# Designing a minibinder against a Synergistaceae DUF3870 protein

Target, a DUF3870 domain-containing protein from Synergistaceae: MEMNKKTLLFGGYSQFPQGTAGHEIFKYFGIGFVVDPESGEIVEVSSTFLSDLSSRFLSSAFVGKNIRDGGVGAGIKEFEARYFCKGKKTIIAAIIDAEKSYLNYLAQ

Starting minibinder, 70 residues: SDEEDEEEIKKELEKIKKAIASKKDIDLDYIEKKLYDIAKKANKFKNDELEIEALDLLIIVKILKKLENQ

In silico complex, binder last:
Amino acid sequence: MEMNKKTLLFGGYSQFPQGTAGHEIFKYFGIGFVVDPESGEIVEVSSTFLSDLSSRFLSSAFVGKNIRDGGVGAGIKEFEARYFCKGKKTIIAAIIDAEKSYLNYLAQ
Amino acid sequence: SDEEDEEEIKKELEKIKKAIASKKDIDLDYIEKKLYDIAKKANKFKNDELEIEALDLLIIVKILKKLENQ
């Protein structure tokens, strides 16, 4: 069972636009992908969303996808097609920033 | 004063770091609420580094909460 395998965390941030309700409370939005480095599977997603519902919705687009096999791009496409709330672009920017963390890890 | 309040937040953040690192039986719901409050205050103080530090810990705490519930 993979429960004892070490996982890696790839984090990313983006800034909410000035003058938005988000920026008034928190300047930044953050996301983290928890990845099994042997398989490339995204096993968990964490974010700075206040809402559990928003957090679970975000996770549903990415958990189970494979970061080595286009999974972040596929998750973004799914998220873009299903998420119609303010801050969508900010959330996607944080996702892309987290993927850059993974790409940097690969280049080591 | 604002400077004293900002220093208080930094001290609270260091206590949270210690609590997480100790891996003691800790109240993750309480810590999550504190981290949101710290990040909100850091934004009011326009201290970007402090806000990001609090949000980094928040991301980790939320992962730990999911593992605890499994």

The site on the target took in a helical stretch from His23 to Phe26, strands bearing Leu9, Tyr13, Tyr28, Gly30, Ile31, Val34 and Glu44 to Ser47, and loop residues including Lys27 and Thr48 to Leu50. The binder met this surface with its second and third helices. Nothing here was measured: all structures and outcomes are predictions. Each step made one swap in the running best and was judged against it.

## Around target Phe26 and the neighbouring strands

With N43A introduced in helix 2, the predicted affinity of the binder for the target fell. Binder Asn43 had hydrogen-bonded to the backbone of target His23, Glu24 and Ile25 and rested against Ile25, Phe26 and Lys27. Alanine only grazed that last group, and the loss of the amide's bonds probably explained the drop.

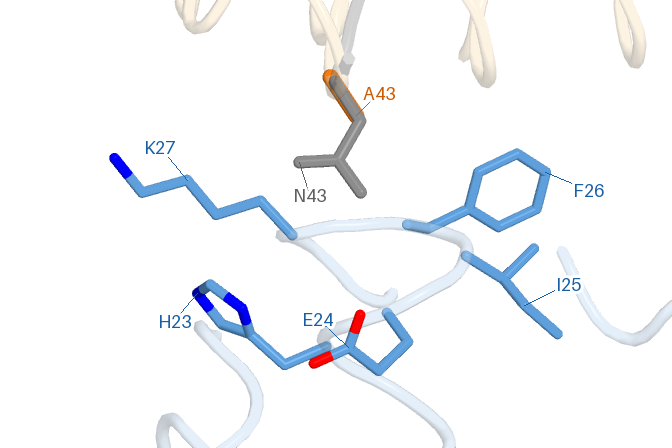
N43A beside target His23 to Lys27, with the old side chain gray, the new one orange and target residues blue. These views use one predicted model apiece and draw its polar contacts as dashes; a bond that most other predictions lack is treated as absent in the text.

Our model suggested that I59S, in helix 3, severely hindered recognition of the target. Binder Ile59 had lain against target Leu9, Gly30, Ile31, Ser47 and Thr48. The serine variant could not be placed reliably, but a small polar side chain would plausibly leave this patch uncovered.

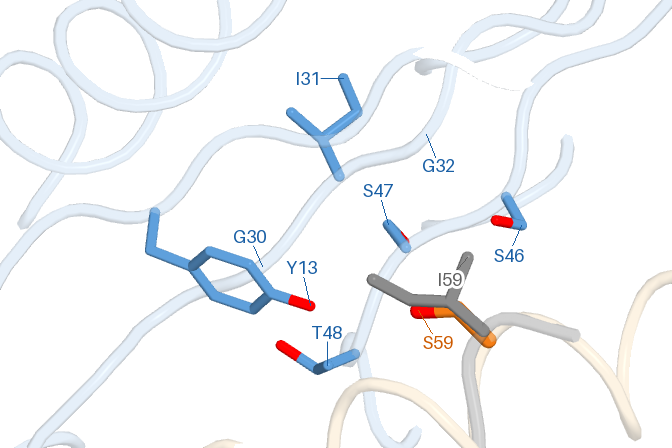
I59S with target Tyr13, Gly30 to Gly32 and Ser46 to Thr48.

Carrying L55F in helix 3, the binder was predicted to bind better than the running best, and the swap was carried forward. Phenylalanine kept leucine's contacts with target Tyr13, Tyr28 and Thr48 and also reached Phe26, so a ring seemed to suit these aromatic surroundings. Binder Ile52 gained a backbone hydrogen bond with target Tyr13, while binder Lys62 and Lys66 lost bonds to target serines.

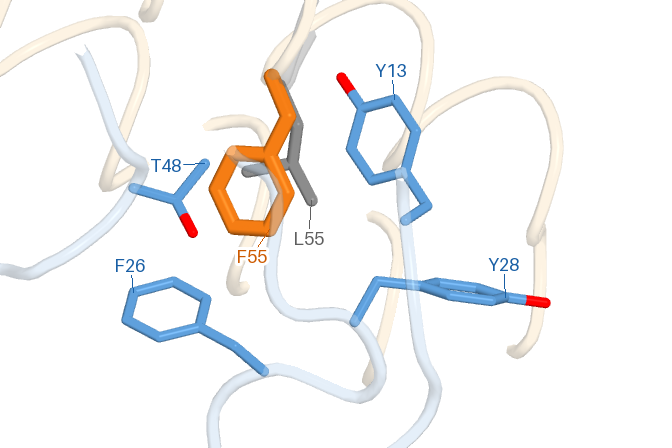
L55F among target Tyr13, Phe26, Tyr28 and Thr48.

With L58D introduced in helix 3, computed affinity fell sharply. Binder Leu58 had leaned on target Thr48, whereas aspartate hardly reached Thr48 or Ser47. The swap probably traded useful nonpolar contact for a charge without a partner.

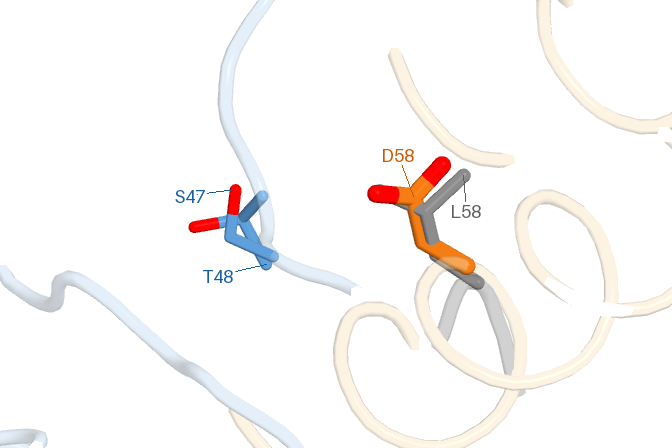
L58D beside target Ser47 and Thr48.

## Target Phe26, Lys27 and Tyr28

The model suggested that D48L, in helix 3, greatly hindered recognition. Binder Asp48 had sat against target Lys27 and Tyr28, forming a salt bridge with the first and a hydrogen bond with the second. A leucine side chain can make neither bond, and no dependable bound arrangement emerged.

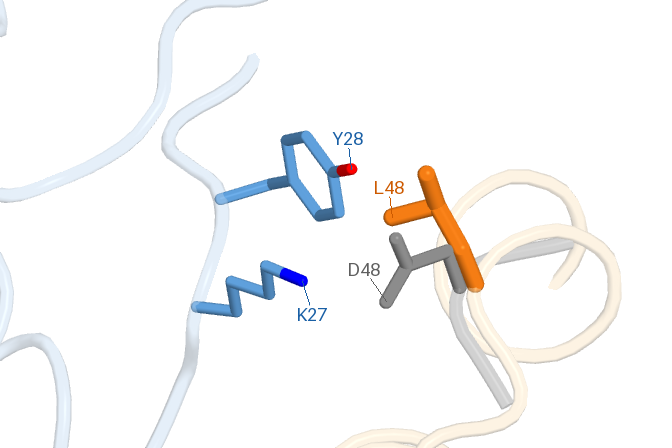
D48L laid onto the earlier design's pose, beside target Lys27 and Tyr28.

Carrying D48W, the binder was expected to bind far worse than the running best. Tryptophan found no stable contact, and binder Asn43 lost its bonds to the backbone of target His23 and Ile25, along with its contact with Phe26. Both replacements pointed to a need for the carboxylate here.

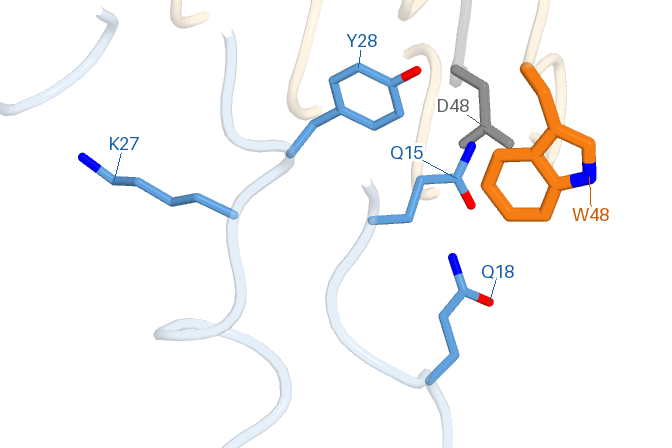
D48W with target Gln15, Gln18, Lys27 and Tyr28.

With F55I in place, predicted affinity fell. Isoleucine still touched target Tyr13, Tyr28 and Thr48 but missed Phe26, and binder Ile52 and Asp56 lost their backbone hydrogen bonds with target Tyr13. Leucine had also fallen short of Phe26, which suggested that the ring's reach mattered.

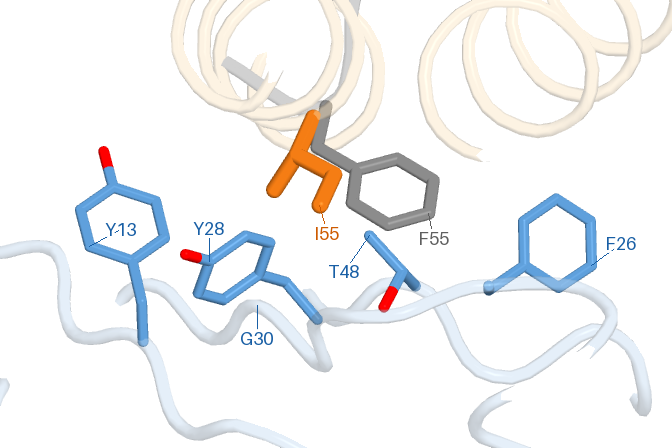
F55I among target Tyr13, Phe26, Tyr28, Gly30 and Thr48.

Our model suggested that E51I, in helix 3, enhanced recognition, and this swap joined L55F in the running best. Binder Glu51 had touched target Phe26, Lys27 and Tyr28 and hydrogen-bonded to the backbone of Lys27 and Tyr28. Isoleucine simply rested on Lys27 and Tyr28, while binder Lys40 picked up contact with target Phe26. The glutamate's bonds may not have repaid the cost of partly removing its charge from water.

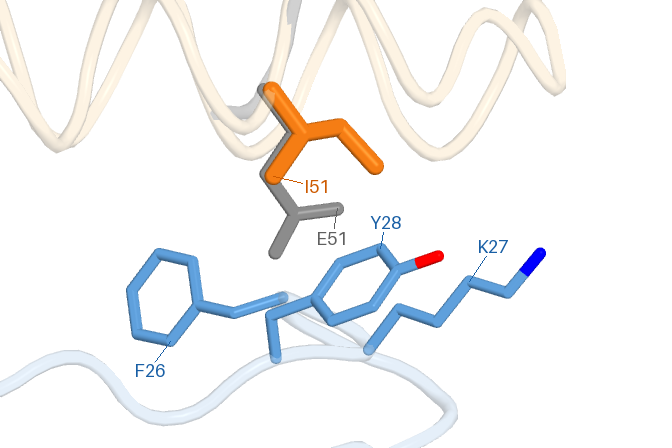
E51I beside target Phe26, Lys27 and Tyr28.

Carrying A39H in helix 2, the binder was predicted to bind much worse than the running best. Like alanine, histidine touched target Phe26, and it added a hydrogen bond to that residue's backbone. However, binder Tyr36 lost its packing against target Phe26 and Thr48, and binder Lys40 left target Ile25, suggesting that the extra bulk displaced its neighbours.

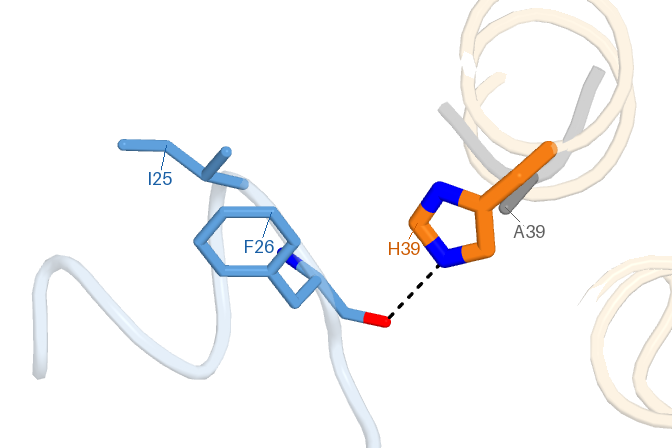
A39H beside target Ile25 and Phe26.

## The rim and the binder's outer surface

With E68A introduced near the end of helix 3, modelled affinity held steady, and the running best stayed as it was. Neither glutamate nor alanine made lasting contact with the target.

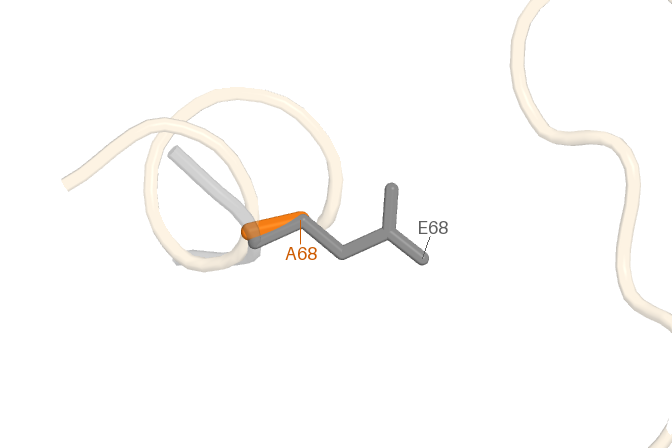
E68A, with no target residue close enough to draw.

The model suggested that K66S, in helix 3, had little effect on recognition. Binder Lys66 had formed a salt bridge with target Glu44 and a hydrogen bond to the backbone of Val45, while serine merely brushed Glu44. Water probably competed for these bonds at the rim, limiting their worth.

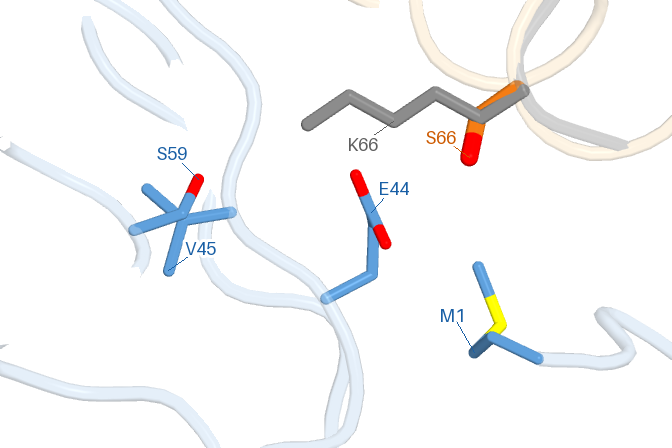
K66S with target Met1, Glu44, Val45 and Ser59.

Carrying K40Y in helix 2, the binder was expected to bind like the running best. Tyrosine covered target Ile25 and Phe26, as lysine had, while binder Asn43 lost packing against target Ile25 and binder Phe55 against target Tyr28. The ring apparently offered no net advantage over lysine's hydrocarbon stem.

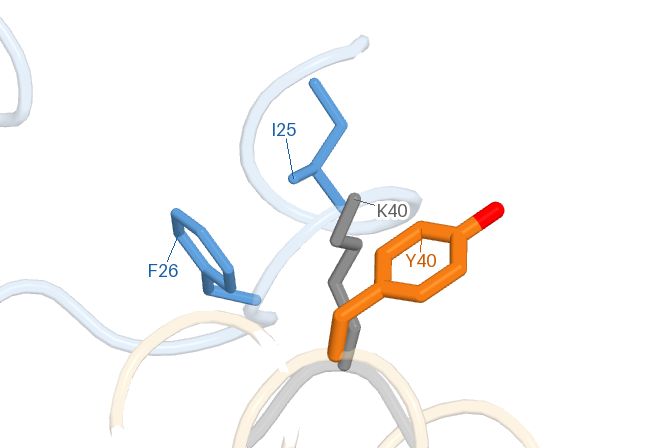
K40Y beside target Ile25 and Phe26.

With L67R introduced in helix 3, predicted affinity stayed about level. Leucine's contact with target Met3 gave way to an arginine salt bridge with target Glu44. Binder Lys66 lost its own bridge to that glutamate, so one charge pair seemed simply to replace another.

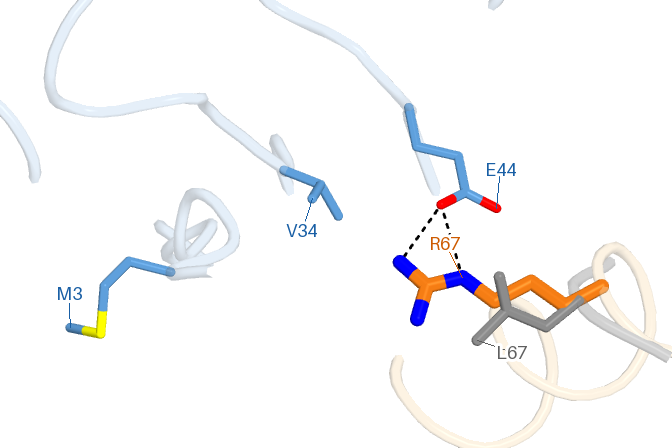
L67R with target Met3, Val34 and Glu44.

Our model suggested that D5K, in helix 1, left recognition essentially unchanged. The swap reversed a charge, but neither side chain engaged the target steadily.

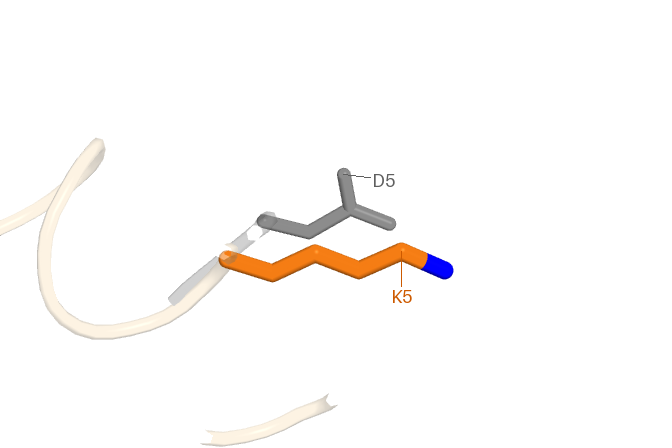
D5K, with no target residue near enough to show.

## The target's strands and binder helix 2

Carrying I59N, the binder was predicted to bind worse than the running best. Asparagine touched and hydrogen-bonded to target Ser46 but gave up isoleucine's contacts with Leu9, Gly30, Ile31 and Ser47. As with serine, a polar group appeared to be a poor substitute for nonpolar cover of the strands.

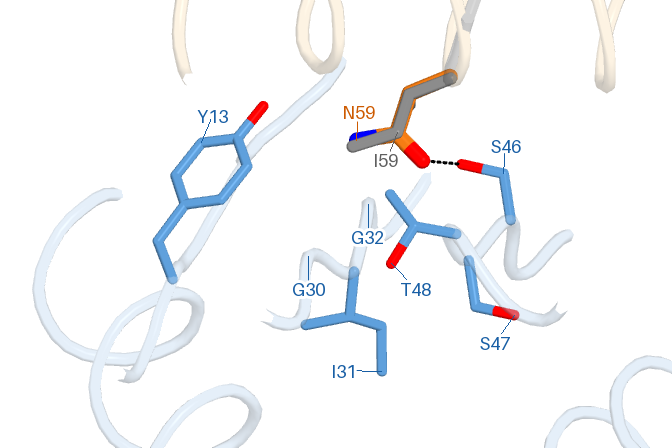
I59N with target Tyr13, Gly30 to Gly32 and Ser46 to Thr48.

With L28Y introduced in binder helix 2, computed affinity held steady. Neither leucine nor tyrosine had a persistent target contact there. Binder Ile59 gained contact with target Thr48, and binder Gln70 with target Met1, without evident benefit.

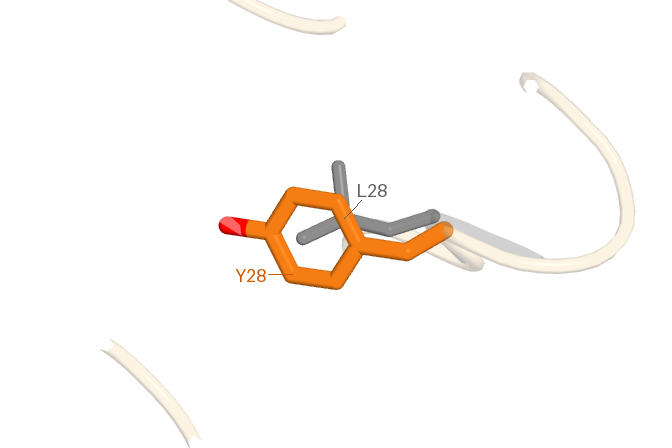
L28Y in the binder, with no target residue within drawing range.

The model suggested that A39L strongly hindered recognition. Leucine kept alanine's contact with target Phe26, but binder Tyr36 lost its packing and backbone hydrogen bond with target Thr48, and binder Asp48 lost packing against target Lys27. Since polar histidine and nonpolar leucine both unsettled binder Tyr36, size was the likely problem.

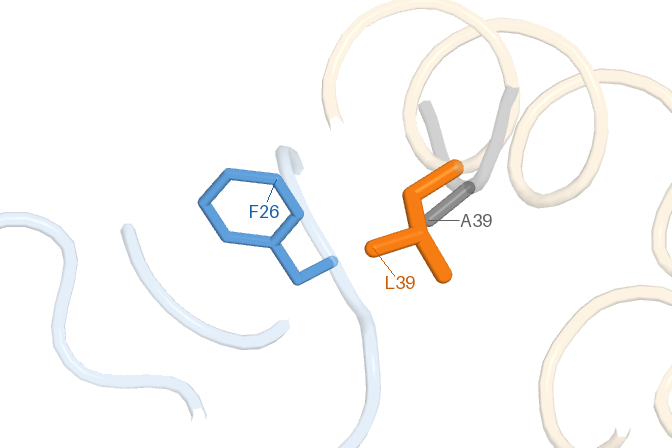
A39L beside target Phe26.

Carrying I63H in helix 3, the binder was expected to bind about as well as the running best. Binder Ile63 had touched target Leu9, Val34 and Ser46; histidine kept Val34 and hydrogen-bonded to Glu44, which lost its salt bridge with binder Lys66. The gains and losses seemed to balance.

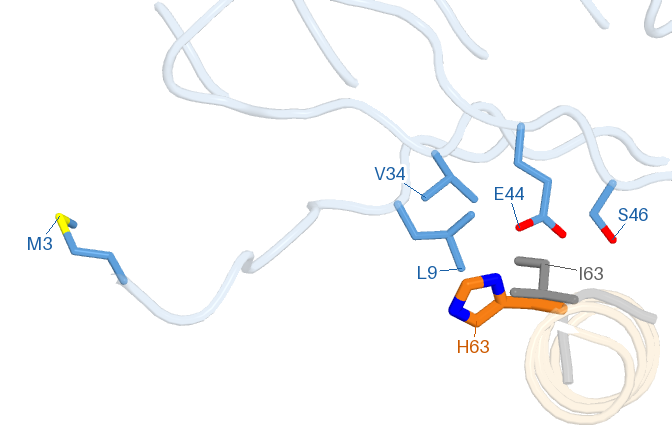
I63H with target Met3, Leu9, Val34, Glu44 and Ser46.

With I59H introduced, predicted affinity fell. Histidine hydrogen-bonded to target Tyr13 and Ser46 and lay against Ile31, Gly32, Ser46 and Ser47, but lacked isoleucine's contacts with Leu9 and Gly30. Binder Ile63 also came away from target Leu9 and Ser46. The polar bonds apparently did not make up for the lost nonpolar fit.

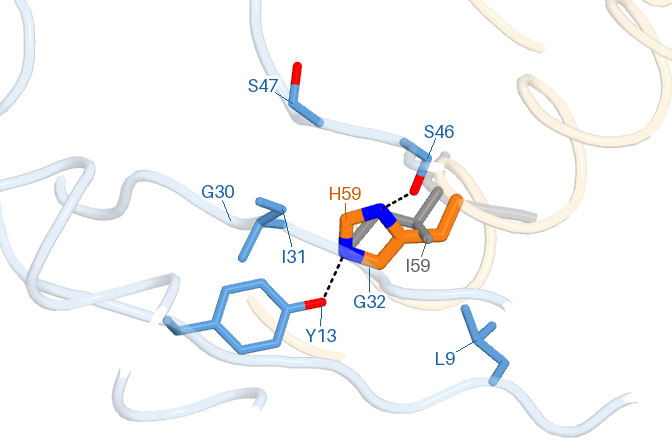
I59H with target Leu9, Tyr13, Gly30 to Gly32, Ser46 and Ser47.

## The interface as a whole

The overall best design carried only L55F and E51I. It was predicted to bind far better than the start, and its interface was modelled with confidence.

Final sequence: SDEEDEEEIKKELEKIKKAIASKKDIDLDYIEKKLYDIAKKANKFKNDELIIEAFDLLIIVKILKKLENQ

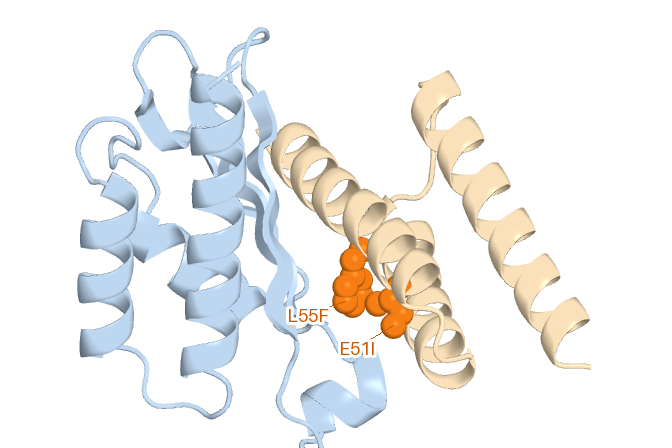
The final complex, with the target pale blue, the binder pale orange and the side chains changed by E51I and L55F as orange spheres.

The predictions favoured a nonpolar face on binder helix 3: an aromatic ring at position 55 among target Tyr13, Phe26 and Tyr28, isoleucine at 51 against target Lys27 and Tyr28, leucine at 58 on target Thr48, and isoleucine at 59 across the strands. They also favoured specific polar anchors, with binder Asn43 bonding to the backbone of the target's helix and binder Asp48 pairing with target Lys27 and Tyr28. Binder position 39 did best with a small alanine against target Phe26.

Binder positions 40, 63, 66 and 67 each tolerated the one swap tried, as did 5, 28 and 68 outside the interface. The changes to avoid, on these predictions, were bulk at 39, polar side chains at 59, aspartate at 58, an aliphatic residue at 55 and the loss of either anchor. At 39 and 59, that held even when the new side chain made hydrogen bonds of its own.